Designing a minibinder against a CBS domain-containing protein

The target is a CBS domain-containing protein from Phaeodactylibacter.

Target sequence: MDLNAPISTIMSTELKTIAPDSPATEIDTLFKENRIHHIPVLDEKRKVVGIVGKSDFLYLLRGYTSHETDRFRETAKLRAFKAMEIMQEEVETLRESDPIKEAVRLLSENRYQALPVLDGKDSICGIVTTHDILDLVNKAGQES

Starting binder: MPKTYKGLLKALERSLERFLKNPEEEEKYFAEVMEALESIKALDESGELTRSVEQLIKDYQNGLVDLAFVFNIMIFKVDYRRRRE

This is the structural model for those sequences.
């Protein structure tokens, strides 16, 4: 296991992104139609301003209901919320050339569950998560 | 009538708490939601919050959501704005 290797070797590259004023209906569609767990939120200059996590989103969508009309309540919530209102705004970014150990350091601080990764043009090109680090560790343990 | 999002948040939280203890008085607490909408109109410069809450109220009046749901969504959206004021 080489923690000096570039983050690009372990990052997820299947990205879906969203604007801050996008309705939660778009977020719901993206999670349902794709195998992703985080959606970066980009402003009009394509700067990362937040991230929406799937588990946090599902908790919001279903965590306020105790009634038989859950389907209508979910629809009303999807219309009511914007990405900017529900996103995590405390976001740290990395560069694809940064060493994996830097992602480990930031994720170990327990303030971030996912870190957007930027290319040499400051455009988002990937995301690295705690799960990606665990996958790396798991593969290293299997090589013995 | 609250003049800040902080005051409006407190009023909404109190109204919801009392509604949950006295659900048979739903018409009274819907009137308090309508009064909160008037406070929102005074605070909401862009009109985005106003339109969102108006749609929420319309969904309630159409029987799609209950009053507790309306309160909870309003509280969330008002708290979001309080944190930025």
């Amino acid at each position: 296991m080489d923690l000096n290797a570039p983050i690009s070797t372990i990052m997820s590259t299947e990205l879906k992104t969203i604007a801050p004023d996008s309705p939660a209906t778009e977020i719901d569609t993206l999670f349902k139609e794709n195998r992703i767990h985080h959606i970066p939120v980009l402003d009009e200059k394509r700067k990362v301003v937040g991230i929406v996590g799937k588990s946090d989103f599902l908790y919001l969508l279903r965590g306020y209901t105790s009634h038989e009309t859950d389907r209508f309540r979910e629809t009303a919530k999807l219309r009511a919320f914007k990405a900017m209102e529900i996103m995590q705004e405390e976001v740290e970014t990395l560069r694809e050339s940064d060493p994996i150990k830097e992602a480990v350091r930031l994720l170990s601080e327990n303030r971030y569950q996912a870190l957007p990764v930027l290319d040499g043009k400051d455009s988002i090109c990937g995301i690295v998560t705690t799960h990606d680090i665990l996958d790396l560790v798991n593969k290293a343990g299997q090589e013995s | 009538m609250p003049k800040t999002y902080k005051g409006l948040l407190k009023a909404l939280e109190r109204s919801l708490e009392r509604f949950l203890k006295n659900p048979e008085e739903e018409e009274k607490y819907f009137a308090e939601v309508m009064e909160a909408l008037e406070s929102i109109k005074a605070l909401d410069e862009s009109g985005e919050l106003t339109r969102s809450v108006e749609q929420l109220i319309k969904d309630y009046q159409n029987g799609l959501v209950d009053l507790a749901f309306v309160f909870n969504i309003m509280i969330f959206k008002v708290d979001y704005r309080r944190r930025r004021e």

Every structure and binding outcome here comes from prediction, and none from measurement.

Trial 1. The starting binder, our first working design, takes E48→K in helix 3 and F69→I in helix 4, and the modelled interaction gets weaker. E48 only grazes target K82, whereas F69 lies against target R73, A76 and K77. Isoleucine may cover that patch less well than a flat ring, but the variant cannot be placed reliably, and either mutation could be responsible.

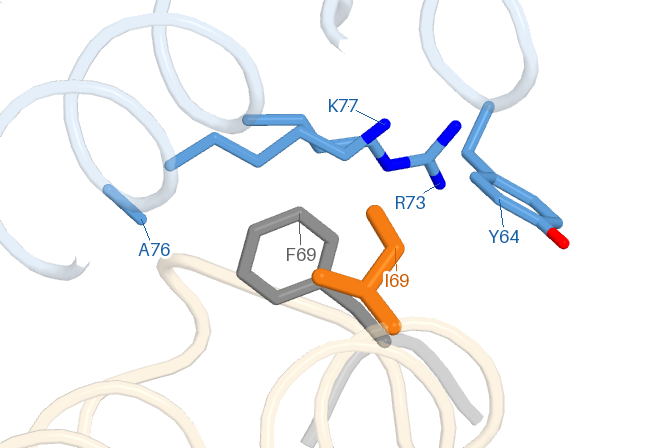
F69→I near target Y64, R73, A76 and K77, with the old side chain gray, the new one orange and target residues blue. Each close-up shows one of several predicted models, with close polar atoms joined by dashes; a bond that most other predictions lack is treated as absent in the text.

Trial 2. D59→E in helix 3 and K77→R in helix 4 are predicted to impair binding severely. D59 forms a salt bridge with target R79, while binder K77 pairs with target E85 and hydrogen-bonds to the backbone of target A80. Both charges survive, yet no dependable pose emerges, suggesting that length and shape matter at one or both sites.

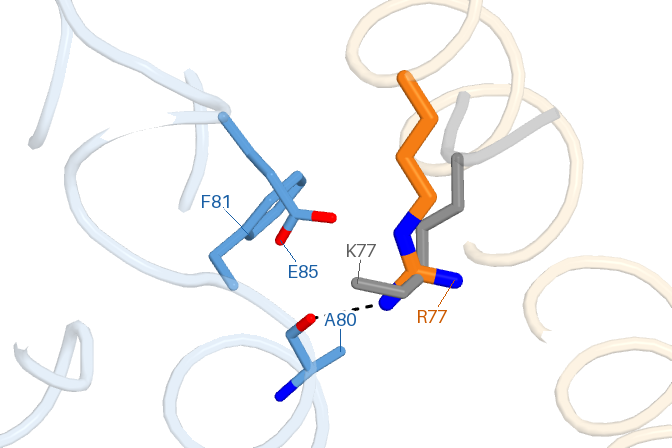
Binder K77→R beside target A80, F81 and E85.

Trial 3. With F76→V and K77→G, both in helix 4, the design comes out far behind in the prediction. F76 rests on target F81 and I86. Valine has less reach, and glycine removes the amine that pairs with target E85 while possibly loosening the helix. These remain inferences, since the new placement is uncertain.

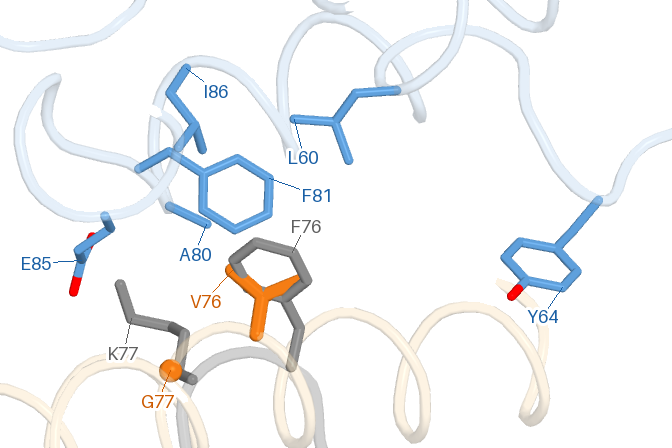
F76→V and K77→G facing target A80, F81, E85 and I86.

Trial 4. S52→E in helix 3 joins Y80→A and R84→I in helix 4, and the modelled interaction gets much weaker. S52 merely brushes target A80, but Y80 covers target M84 and E85, and R84 forms a salt bridge with target E89. Removing both ring and charge plausibly frees this end of helix 4, and no clear pose remains.

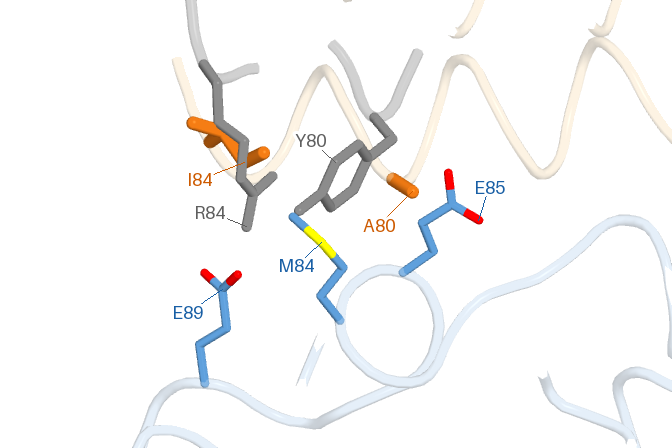
Y80→A and R84→I alongside target M84, E85 and E89.

Trial 5. L64→F, in the loop before helix 4, and Y80→F leave predicted binding about the same, so neither is kept. F64 leans on target F72 as leucine does. F80 still covers target M84 and E85 but loses the hydrogen bond to the M84 backbone, which suggests that the ring matters more than its hydroxyl.

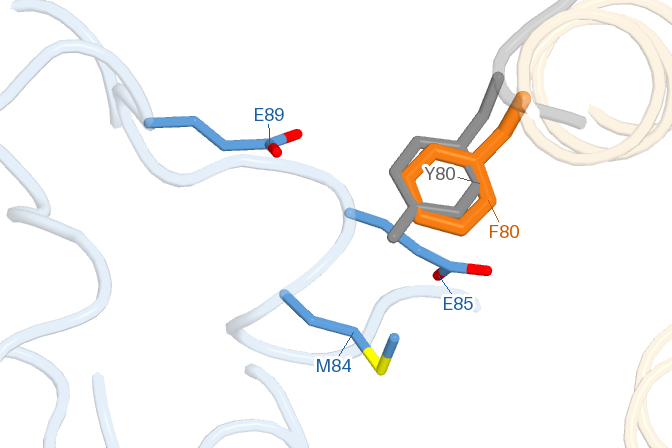
Y80→F with target M84, E85 and E89.

Trial 6. Together, D59→R, D66→E and F76→Q are predicted to impair binding greatly. Arginine puts a positive charge where aspartate pairs with target R79, glutamate lengthens the loop residue that pairs with target R73, and glutamine replaces the ring against target F81 and I86. Repulsion is a plausible contributor, though the new contacts are unresolved.

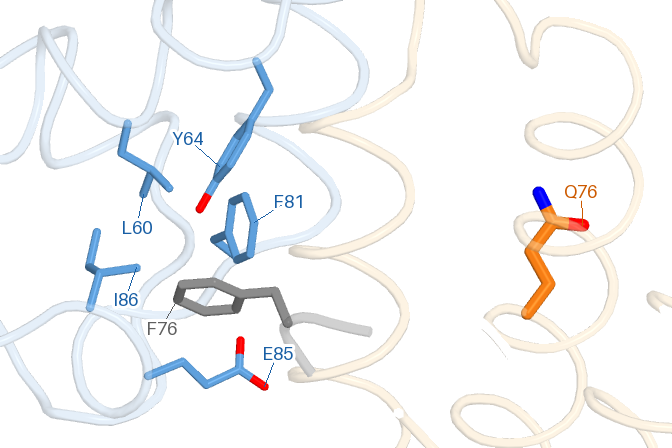
F76→Q overlaid on the working design's pose, near target L60, F81 and I86.

Trial 7. The modelled interaction, after D59→W, D66→S and F69→W, gets far weaker. The binder gives up the acids that pair with target R79 and R73, and has no convincing pose. The larger ring at position 69 might also crowd target A76, but that effect cannot be separated from the lost charges.

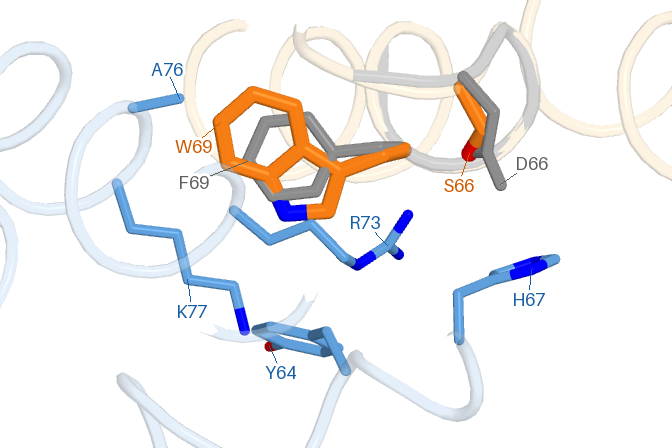
F69→W and D66→S overlaid on the working design's pose, beside target R73, A76 and K77.

Trial 8. A variant carrying V65→K in the loop and F69→D comes out behind in the prediction. Both original side chains lie against target R73, whose hydrocarbon stem can accept nonpolar partners. Charged replacements probably suit this packing poorly, although no trustworthy pose is available to show it.

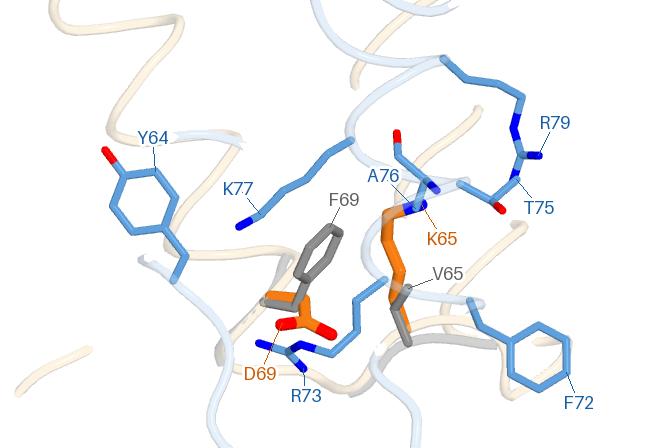
V65→K and F69→D overlaid on the working design's pose, near target F72, R73, A76 and K77.

Trial 9. D59→I, F76→N and K77→N make the modelled interaction much weaker. Isoleucine cannot form a salt bridge with target R79, and the short, neutral asparagines seem poor substitutes for the ring on target F81 and the charge beside target E85. Where the variant would sit is unclear.

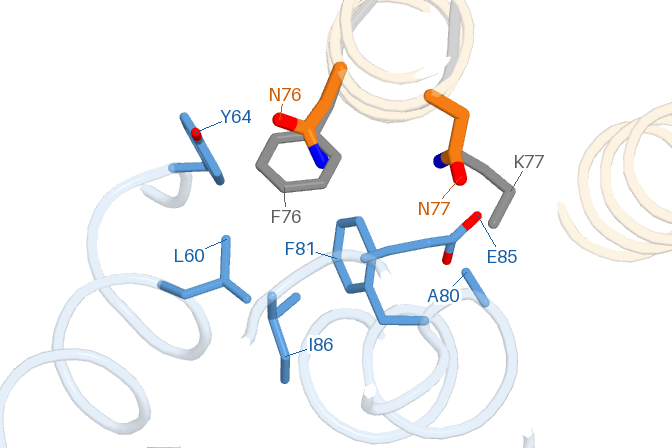
F76→N and K77→N overlaid on the working design's pose, facing target A80, F81, E85 and I86.

Trial 10. Combining D59→W, D66→S and F69→Q puts the design far behind in the prediction, without a settled pose. This differs from trial 7 only at position 69. The shared loss of partners for target R79 and R73 is a reasonable suspect, but both trials also remove F69.

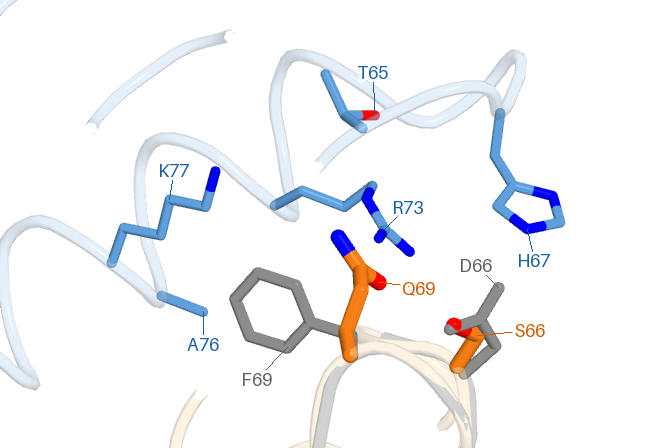
F69→Q and D66→S overlaid on the working design's pose, beside target R73, A76 and K77.

Trial 11. Y80→L and R81→H, neighbours in helix 4, are predicted to impair binding. Leucine lacks the flat face that tyrosine and phenylalanine offer target M84 and E85, and mostly neutral histidine is unlikely to preserve arginine's salt bridge with E85. Either loss could explain why the binder no longer docks consistently.

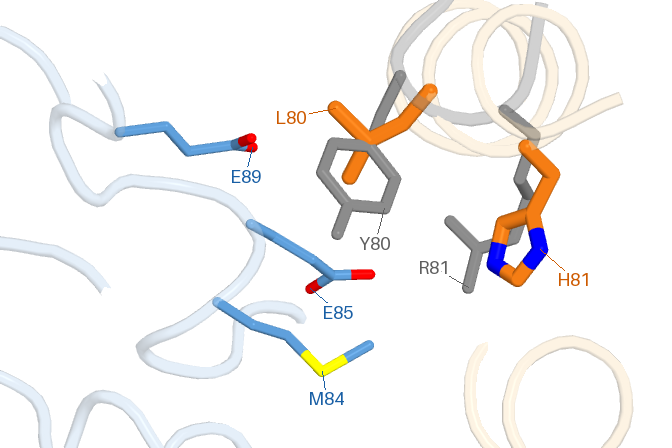
Y80→L and R81→H next to target M84, E85 and E89.

Trial 12. K10→E in helix 1, V65→I in the loop and N72→R in helix 4 make the modelled interaction much stronger, and this becomes the working design. N72 has no steady partner, but the longer R72 reaches target Y64. Position 65 moves from target R73 to skim A76 and K77, while position 10 stays out of the interface. Elsewhere, target R73 trades its salt bridge with binder D66 for a hydrogen bond to the backbone of binder G63. Binder L64 gains target A76, and binder F69 leaves target R73 and A76 while gaining A80. The benefit may lie in this rearrangement, but no single mutation can claim it.

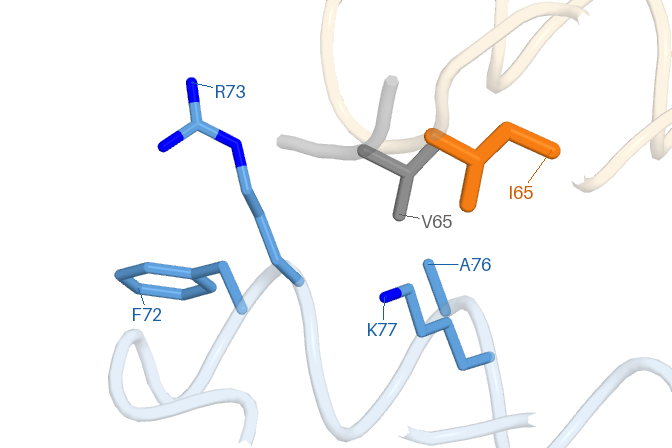
V65→I among target F72, R73, A76 and K77.

Trial 13. With G63→Y in the loop and R81→Y, the prediction comes out roughly level, and the working design stays. The backbone hydrogen bond to target R73 gives way to a glancing contact, and position 81 exchanges its salt bridge with target E85 for a light touch on target M84. Both bonds appear dispensable here.

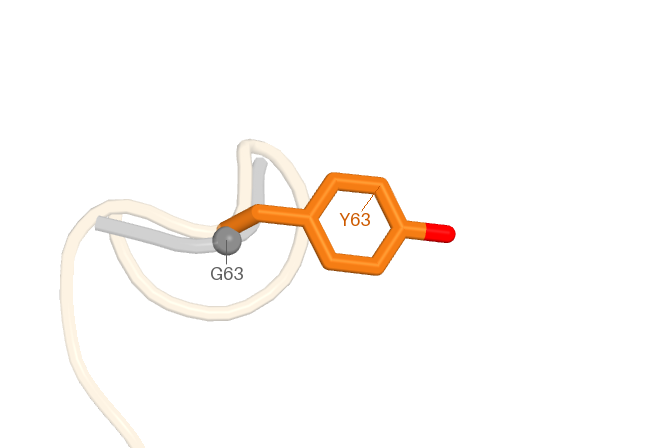
G63→Y, with no target residue close enough to be drawn.

Trial 14. I65→W, F76→R and K77→R are predicted to impair binding sharply. In the working design, I65 skims target A76 and K77, F76 meets target F81 and E85, and binder K77 holds target A80 and E85. The variant's contacts are uncertain. K77→R also appears in trial 2, which casts suspicion on it without isolating it.

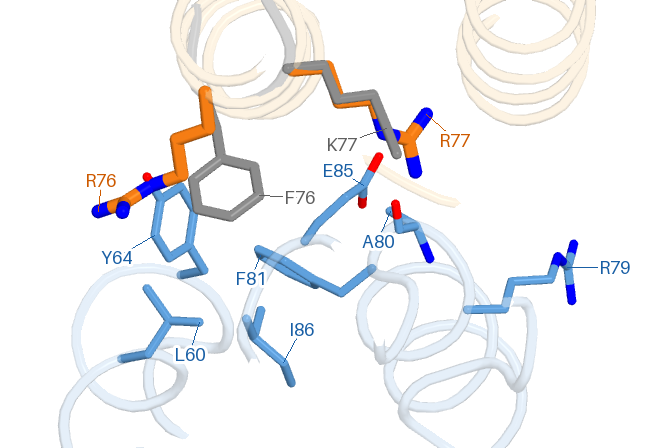
F76→R and K77→R overlaid on the working design's pose, near target L60, A80, F81 and E85.

Trial 15. F69→I and F76→I send the design far behind in the prediction. Position 69 exchanges target Y64, K77 and A80 for R73, and position 76 keeps target F81 but loses E85. Binder D66 regains its salt bridge with target R73, while the links from binder D59, G63 and L64 to target R79, R73 and A76, respectively, disappear. The smaller, branched side chains seem to undo part of trial 12's rearrangement.

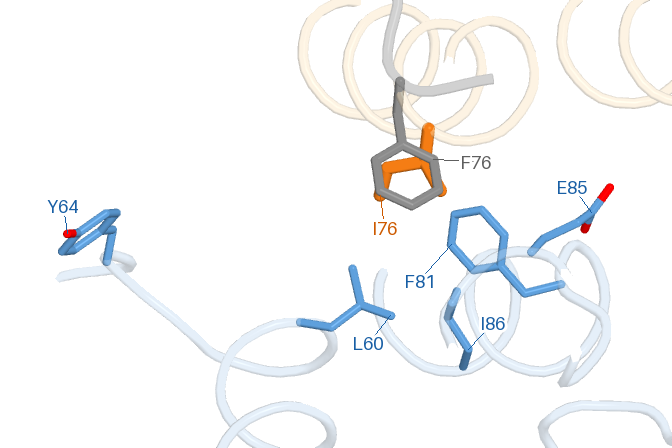
F76→I beside target L60, F81, E85 and I86.

Trial 16. E48→Q and F76→K are predicted to improve binding, and both enter the working design. Position 48 loses a faint contact with target M84. Position 76 shifts from target F81 and E85 to L60 and I86, perhaps because lysine's flexible hydrocarbon stem can lie along them. Binder F69, R72 and I73 all leave target Y64, with F69 gaining target L61 and R72 hydrogen-bonding to the backbone of target L60. Binder I65 settles onto target A76. The contacts point toward K76, though it is not tested alone.

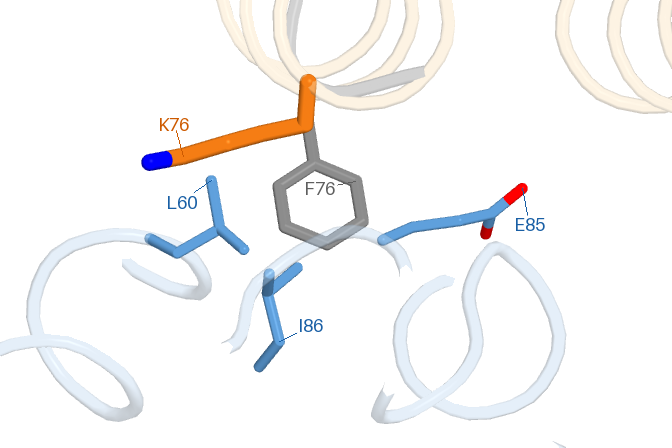
F76→K near target L60, E85 and I86, with the previous binder overlaid on the new pose.

Trial 17. I40→L in helix 2 and D44→G in the following loop make the modelled interaction far weaker. Neither position has a steady target contact before or after, yet the binder adopts a different pose. Direct contacts do not explain this result, though a change in the binder's own packing or flexibility might.

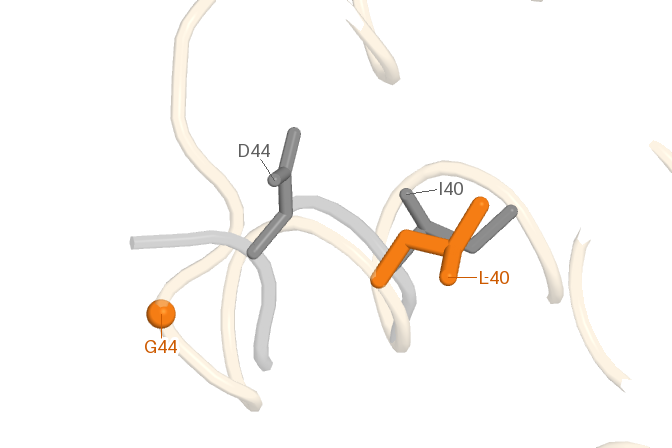
I40→L and D44→G, with the previous binder overlaid on the new pose and no target residue close enough to be drawn.

The best design overall comes from trial 16. It carries K10→E, E48→Q, V65→I, N72→R and F76→K, and comes out far ahead of the start in the prediction, with a confidently modelled interface.

Final binder: MPKTYKGLLEALERSLERFLKNPEEEEKYFAEVMEALESIKALDESGQLTRSVEQLIKDYQNGLIDLAFVFRIMIKKVDYRRRRE

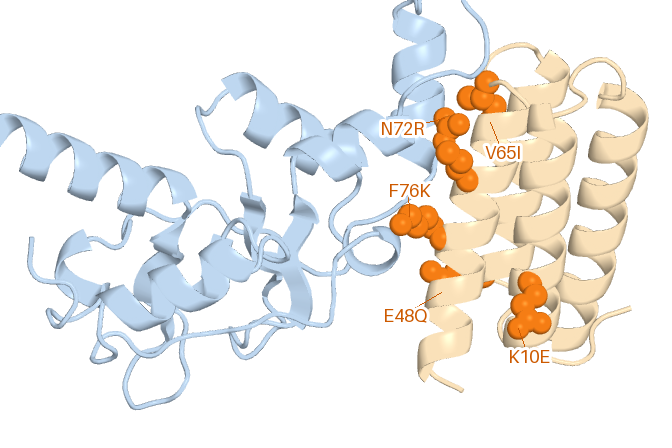
The final complex, with the target pale blue, the binder pale orange and side chains that differ from the start as orange spheres.

The predictions favor a binder that engages this target through helix 4 and the loop before it, with charged partners around a nonpolar centre. They favor aspartate at 59 for target R79, lysine at 77 for target E85 and the A80 backbone, and arginines at 83 and 84 for target E89. Binder R81 also pairs with target E85 but seems replaceable.

For packing, they favor phenylalanine at 69 against target L61, K77 and A80, nonpolar residues at 64 and 65 against target A76, and an aromatic ring at 80 over target M84 and E85. Binder I73, never varied, rests on target L60 and F81. Long, flexible side chains complete the fit, with arginine at 72 reaching the backbone of target L60 and R62, and lysine at 76 lying along target L60 and I86.

The predictions disfavor replacing binder D59, F69 or K77, even conservatively, shortening position 76, removing the ring at 80, and assuming that positions outside the interface are free to change. Because every trial combines mutations, these preferences are inferred from patterns across the variants.